Designing a minibinder against NosL

The site on NosL, a nitrous oxide reductase accessory protein from Campylobacterota, posed a mixed chemical problem: a binder had to cover aromatic and aliphatic side chains while accommodating the lysines and arginine beside them. All structures and outcomes here reflect a prediction model's assessment, and none was measured at the bench.

Target sequence: MKKTILSLLLCSGIGIAGTSFNTKVLLLDQNASDPVYQLPLKKYEKWLCEAELKNKKKVQFVSVKAMMQAYQHQEYFIKHHLLPTGIKTMYVQDFISGQRVDATKAVYVFGSRVNGPHGDDLIPFVSEENAKLFMMKHGGTKILPFSKLSKGLIRYLDM

Starting binder: SLEKFKRNVPRMREIYAEAKRRHRVGEDPELERAFGAFEADPNRRTYREVVRVFTHLEVGGDDTDLIDELMDLVKN

A model of the two together, with the target as the first chain:
């Protein structure tokens, strides 16, 4: 139940003279379900991902795998009314710190012992340092950039 | 059905041969064993084992296109 704490502060936190930390977080839509797996978002708060659509509306997902399935198959999701329009921007949150980051700038741990909301999944971090800290505790075999999250890999995780 | 796995044995061979030409994964004994098992008995279980072994070898590498091709093998 963390959605009400930070949303407005992120928009108003910009200061030039004061040198502020402009840390943004994703705000959970407590009553929503994921459009990919139909899982409740509030049950999987640490896994939350969000896309900003071309119509400026937002859709939230239970995990990286869920968001990537929608992103990689947008025509299907639009045709079947699971997404209203295409995806413009994607956000993930660092699994340790909760910091929001553009999905294309994040790094992703593959092969850890941690199971996602819908089975095997990728675990996002703002940095390789955070990914390595996670891997020391939970395993994992690779740290991947966004460009390596191919359709084949995402389908493999969902096997 | 088993037929989609059987008819895709030649394409699986091509993918494996390309992996060997790239000198990244084709010399891995576990992958060779998994491919051999699929070739001998093409079915969902042996296909999934090739996919698992191959993906863990290739993920993060320069050959992720071969993961995509492998997953597309049974797409129809």

The binder had 76 residues, so every higher number below belongs to the target. Initially, binder helix 3 lay against Phe110, Leu144, Leu153, Tyr156 and Met159, while helix 4 covered Gly152 and Arg155. Each trial modified the baseline, the best design up to that point.

Trial 1. Ile15 to Met, Thr64 to Met and Ile67 to Val together outperformed the start in silico and became the baseline. In helix 4, Thr64 had only grazed Ser150, whereas the longer, nonpolar methionine reached Lys148 and Leu153. Val67 eased away from Gly152, and position 15 made no lasting target contact. The packing at 64 plausibly helped, though it was not isolated.

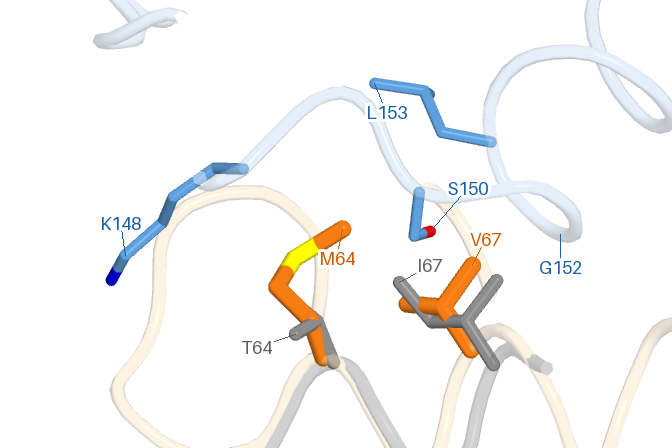
Thr64 to Met and Ile67 to Val near Lys148, Gly152 and Leu153, with old side chains gray, new ones orange and target residues blue. Only one of the repeated predictions is pictured each time, with dashes for its possible hydrogen bonds; the text goes by what most predictions agree on, which may be fewer bonds.

Trial 2. Thr55 to Val, in helix 3, was predicted to bind far more weakly. Threonine had rested against Tyr156. Exchanging its hydroxyl for a methyl hardly altered its size, yet that contact disappeared and the binder docked differently.

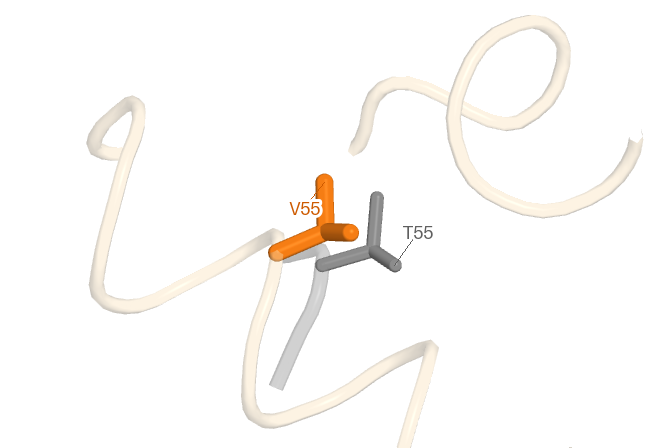
Thr55 to Val on the binder.

Trial 3. Val59 to Phe, Asp62 to Glu and Val67 to Ile underperformed badly in silico, leaving no reliable placement. Val59 had nestled among Phe110, Leu144 and Leu153, where a phenyl ring may have been too large, although the other substitutions could also have contributed.

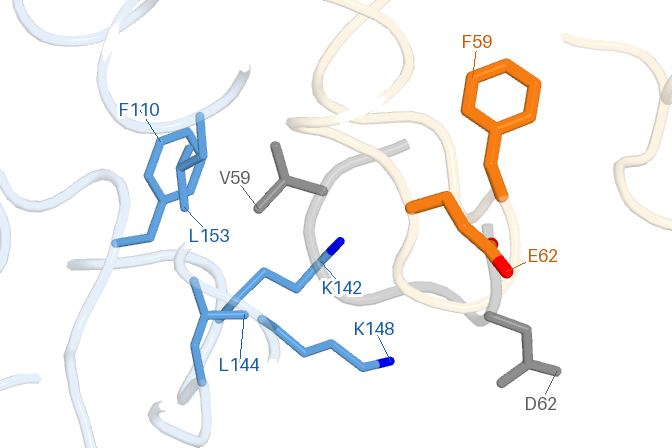
Val59 to Phe and Asp62 to Glu, with target Phe110, Leu144, Lys148 and Leu153.

Trial 4. Met64 to Trp was predicted to destabilize the complex severely. The indole hydrogen-bonded to Ser150 and touched Gly152 and Leu153, but left Lys148. Hydrogen bonds from His56 to Tyr156 and from the Gly61 backbone to Lys148 vanished, suggesting that fitting the ring disturbed the wider interface.

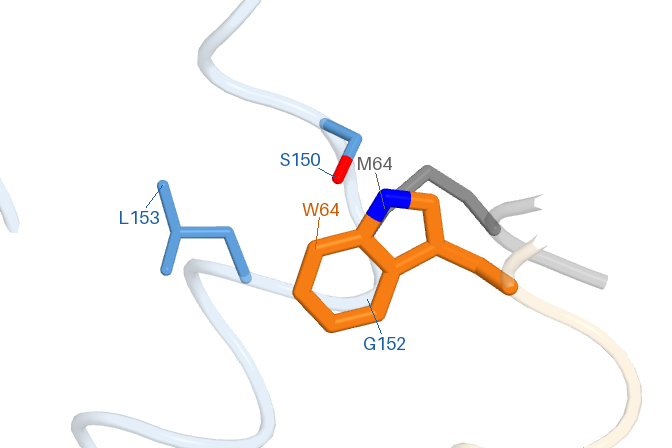
Met64 to Trp beside target Ser150, Gly152 and Leu153.

Trial 5. With Gly61 to Trp, Met64 to Tyr and Val74 to His, predicted binding was much weaker, and the binder could not be placed with confidence. Gly61 and Met64 had both met Lys148, so two rings may have crowded that spot. Val74 had only skimmed Met159.

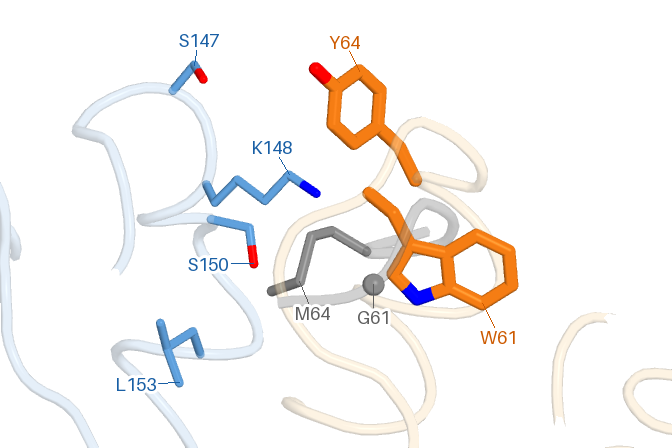
Met64 to Tyr and Gly61 to Trp, with target Ser147, Lys148, Ser150 and Leu153.

Trial 6. Met64 to Ile was predicted to bind more tightly and was kept. The shorter, branched side chain held Lys148 but released Leu153. His56 switched its hydrogen bond from Tyr156 to Thr141, and Val51 regained Tyr156, so the benefit may have come from helix 3 resettling.

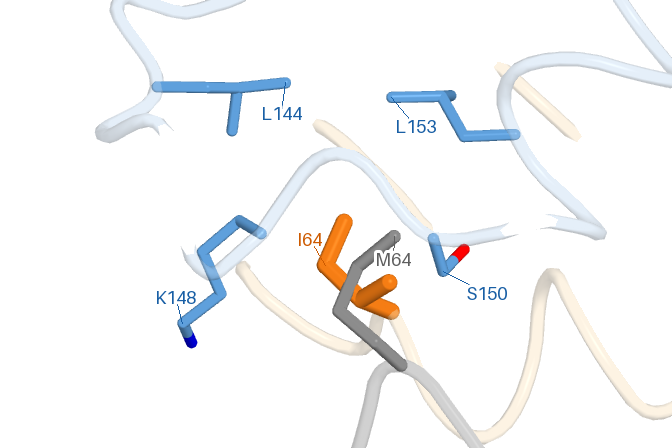
Met64 to Ile near target Leu144, Lys148 and Leu153.

Trial 7. Arg33 to Ala with Thr55 to Val greatly underperformed in silico and gave no dependable pose. Arg33, in helix 2, had no persistent target contact. Given trial 2, the substitution beside Tyr156 was the likelier cause.

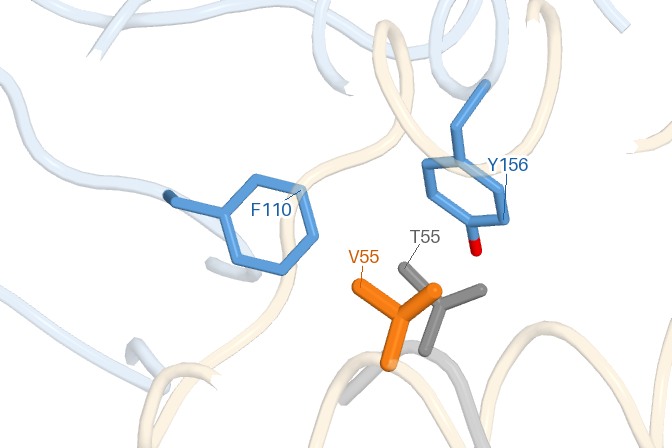
Thr55 to Val, with target Phe110 and Tyr156.

Trial 8. Asp62 to Arg, Asp68 to Gln and Met71 to Ile were predicted to destabilize the complex greatly, and its arrangement became uncertain. Loop residue Asp62 had formed a salt bridge with Lys148, which arginine would tend to repel. Asp68 had hydrogen-bonded to Ser150 and the Gly152 backbone, and Met71 had covered Gly152, Tyr156 and Met159, so any of the three could have mattered.

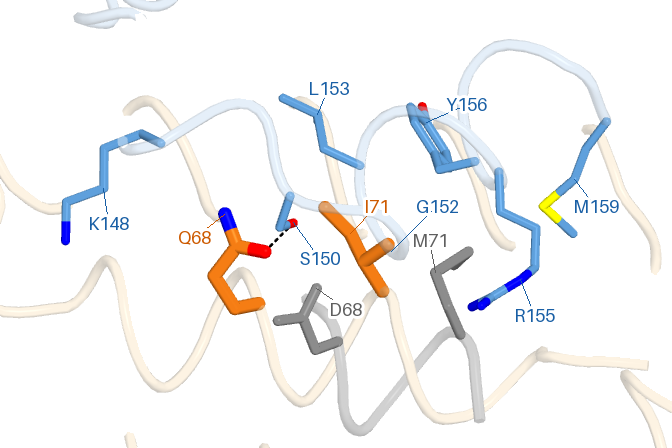
Met71 to Ile and Asp68 to Gln, with target Ser150, Gly152, Tyr156 and Met159.

Trial 9. Asp62 to Leu and Met71 to His gave far weaker predicted binding, with no trustworthy docking. Leucine could not pair with the Lys148 charge, and rigid, polar histidine was probably a poor stand-in for methionine against Tyr156.

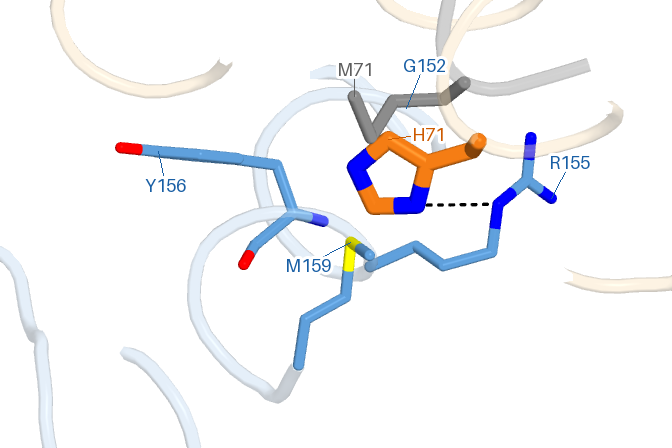
Met71 to His, with target Gly152, Arg155, Tyr156 and Met159.

Trial 10. Thr55 to Val with Gly60 to Arg was predicted to stabilize the complex, and both were carried forward. Gly60, in helix 3, had scarcely reached the target strand, whereas arginine lay against Thr141 and made a backbone hydrogen bond to Lys142. Val55 now stayed on Tyr156. Arginine, also a better helix former than glycine, may have anchored the helix enough to accommodate valine.

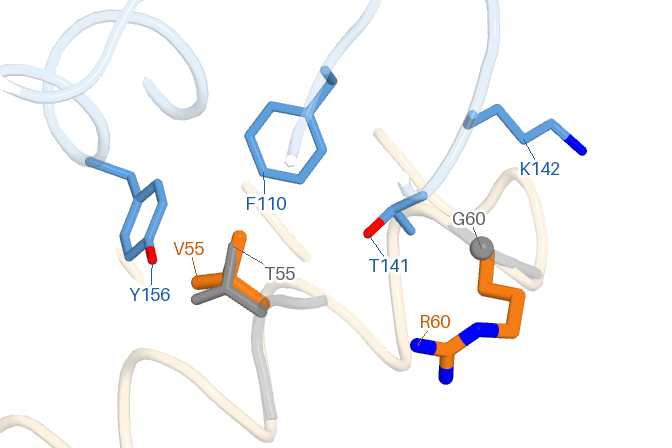
Thr55 to Val and Gly60 to Arg near target Thr141, Lys142 and Tyr156.

Trial 11. Ile64 to Met outperformed the baseline in silico and was adopted. Methionine kept Lys148 and recovered Leu153. This reversed trial 6, suggesting that the preference at 64 depended on the residues at 55 and 60.

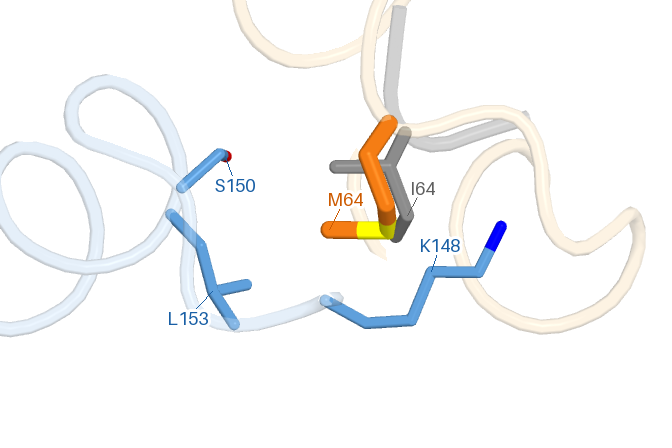
Ile64 to Met beside target Lys148, Ser150 and Leu153.

Trial 12. Met71 to Gln was predicted to bind more weakly. Glutamine retained Gly152 and Tyr156 but lost Arg155, and Arg48 no longer leaned on Met159. A polar amide probably suited this surface less well than a thioether of similar length.

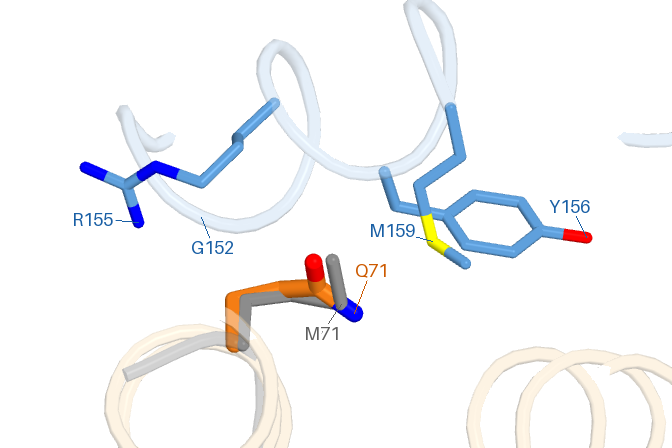
Met71 to Gln near target Gly152, Arg155 and Tyr156.

Trial 13. Arg52 to Tyr and Arg60 to Gln underperformed in silico. Position 52 still only brushed Tyr156, while Gln60 preserved the strand contacts and added a hydrogen bond to the Thr141 backbone. Losses elsewhere, including His56's bond to Thr141 and Val51's contact with Tyr156, may have outweighed it.

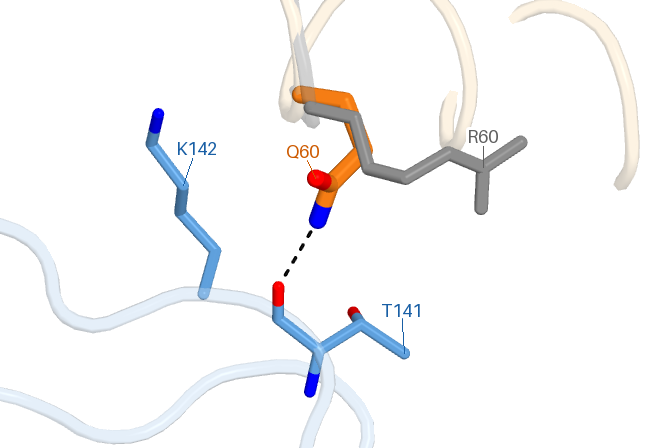
Arg60 to Gln beside target Thr141 and Lys142.

Trial 14. Arg60 to Ile with Val74 to Tyr was predicted to destabilize the complex sharply. Isoleucine maintained the strand contacts, tyrosine settled on Met159, and His56 lost its packing against Thr141. These small shifts did not explain so large a drop.

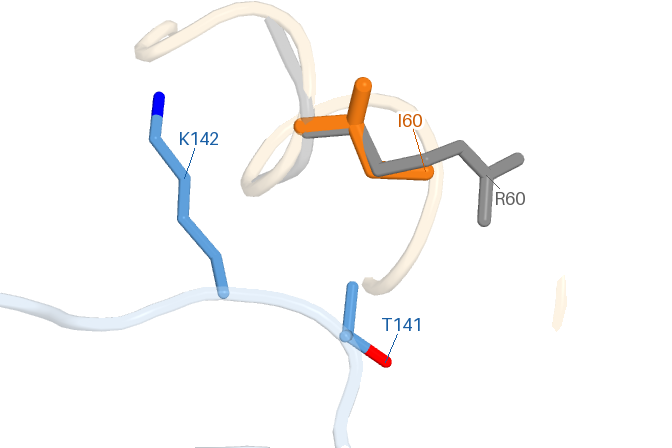
Arg60 to Ile beside target Thr141 and Lys142.

Trial 15. Arg52 to Ile, Val55 to Tyr and Arg60 to Tyr were predicted to bind much more weakly, and no convincing pose emerged. Val55 had touched Tyr156 and Arg60 had touched Thr141, so rings at both positions may have kept helix 3 from seating.

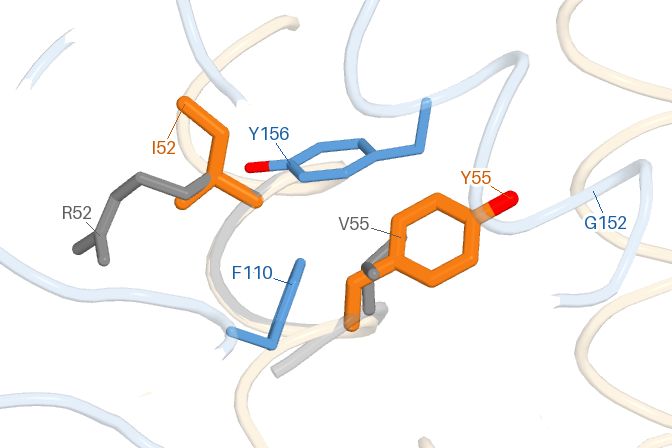
Val55 to Tyr and Arg52 to Ile, with target Phe110, Gly152 and Tyr156.

Trial 16. Asp62 to Glu underperformed heavily in silico. Despite the conserved charge, the Lys148 salt bridge broke. The backbone at Val59 and Gly61 engaged that lysine instead, and Arg60 lost its strand contacts. One extra methylene apparently put the carboxylate out of position.

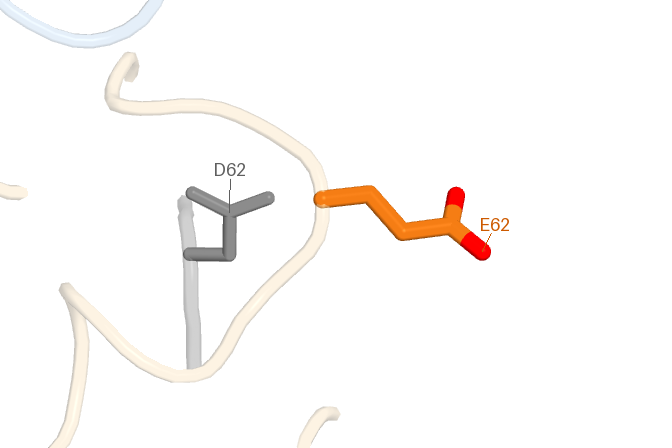
Asp62 to Glu on the binder.

Trial 17. Val51 to Ile, Arg52 to Tyr and Asp62 to Ser led to far weaker predicted binding. The binder shifted to another pose, with Tyr52 on the Phe110 and Leu144 patch, Ile51 off Met159 and Ser62 without a steady partner. Both the lost salt bridge and the new ring may have encouraged the move.

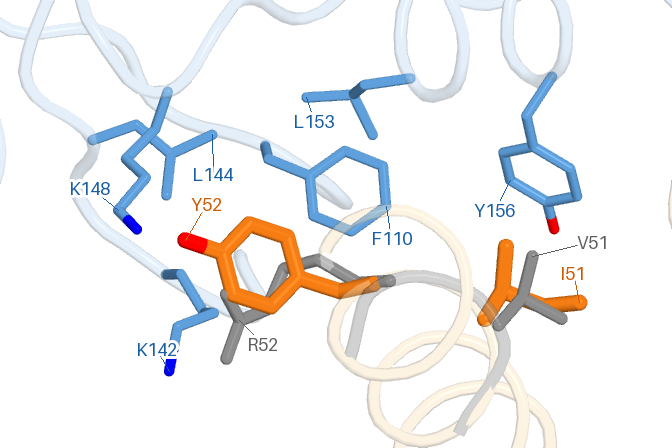
Arg52 to Tyr and Val51 to Ile, with target Phe110, Leu144, Leu153 and Tyr156.

Trial 18. Arg52 to Glu, Arg60 to Asp and Asp72 to Thr were predicted to destabilize the complex. Glu52 reached Tyr156 and Asp60 paired with Lys142, but the backbone bond at 60 and Asp72's salt bridge to Arg155 were gone. Val51, Val55 and His56 also lost packing, which new contacts around Met159 seemingly did not repay.

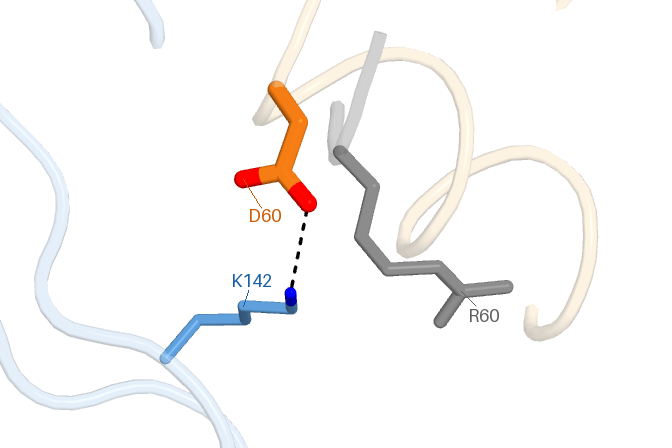
Arg60 to Asp beside target Lys142.

Trial 19. Val55 to Trp, His56 to Ser and Asp68 to Tyr underperformed drastically in silico, leaving the placement unresolved. Serine was probably too short to span Phe110 and Thr141 as histidine had, and the rings may have crowded Tyr156 and disrupted the bonds to Ser150 and Gly152.

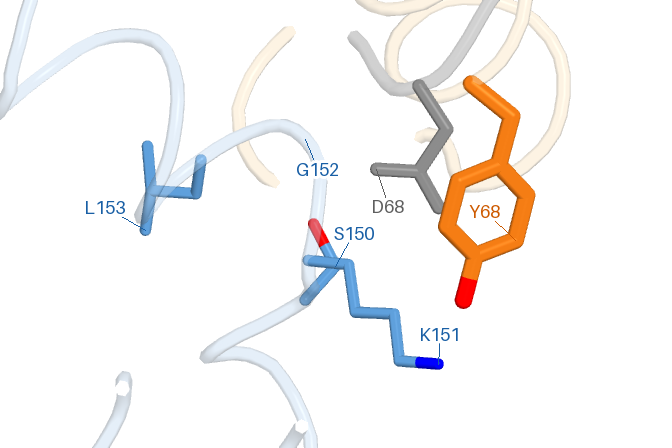
Asp68 to Tyr, with target Ser150, Lys151, Gly152 and Leu153.

The best design came from trial 11 and carried Met15, Val55, Arg60, Met64 and Val67. It far outperformed the start in silico, with a confidently modelled interface.

Final binder: SLEKFKRNVPRMREMYAEAKRRHRVGEDPELERAFGAFEADPNRRTYREVVRVFVHLEVRGDDMDLVDELMDLVKN

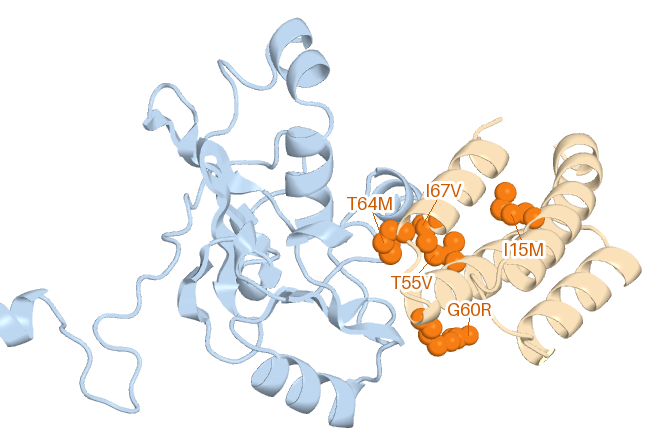
The final complex, with the target pale blue, the binder pale orange and side chains that differ from the start as orange spheres.

The predictions favored a nonpolar center of modest bulk: valines at 51 and 55 against Tyr156, Val59 on Phe110 and Leu144, Val67 on Leu153, and methionines at 64 and 71 lying along Lys148 and Arg155. Around it, the preferred design placed His56 and Arg60 on the Thr141 strand, a short acid at 62 by Lys148, Asp68 by Ser150 and Gly152, and Asp72 by Arg155. Single substitutions supported Asp62, Met64 and Met71 most directly, although the choice at 64 depended on context and Val55 succeeded only once Arg60 accompanied it. The predictions argued against lengthening Asp62, making 71 polar or putting tryptophan at 64 and, on the weaker evidence of combined substitutions, against adding aromatic rings elsewhere on the binding face.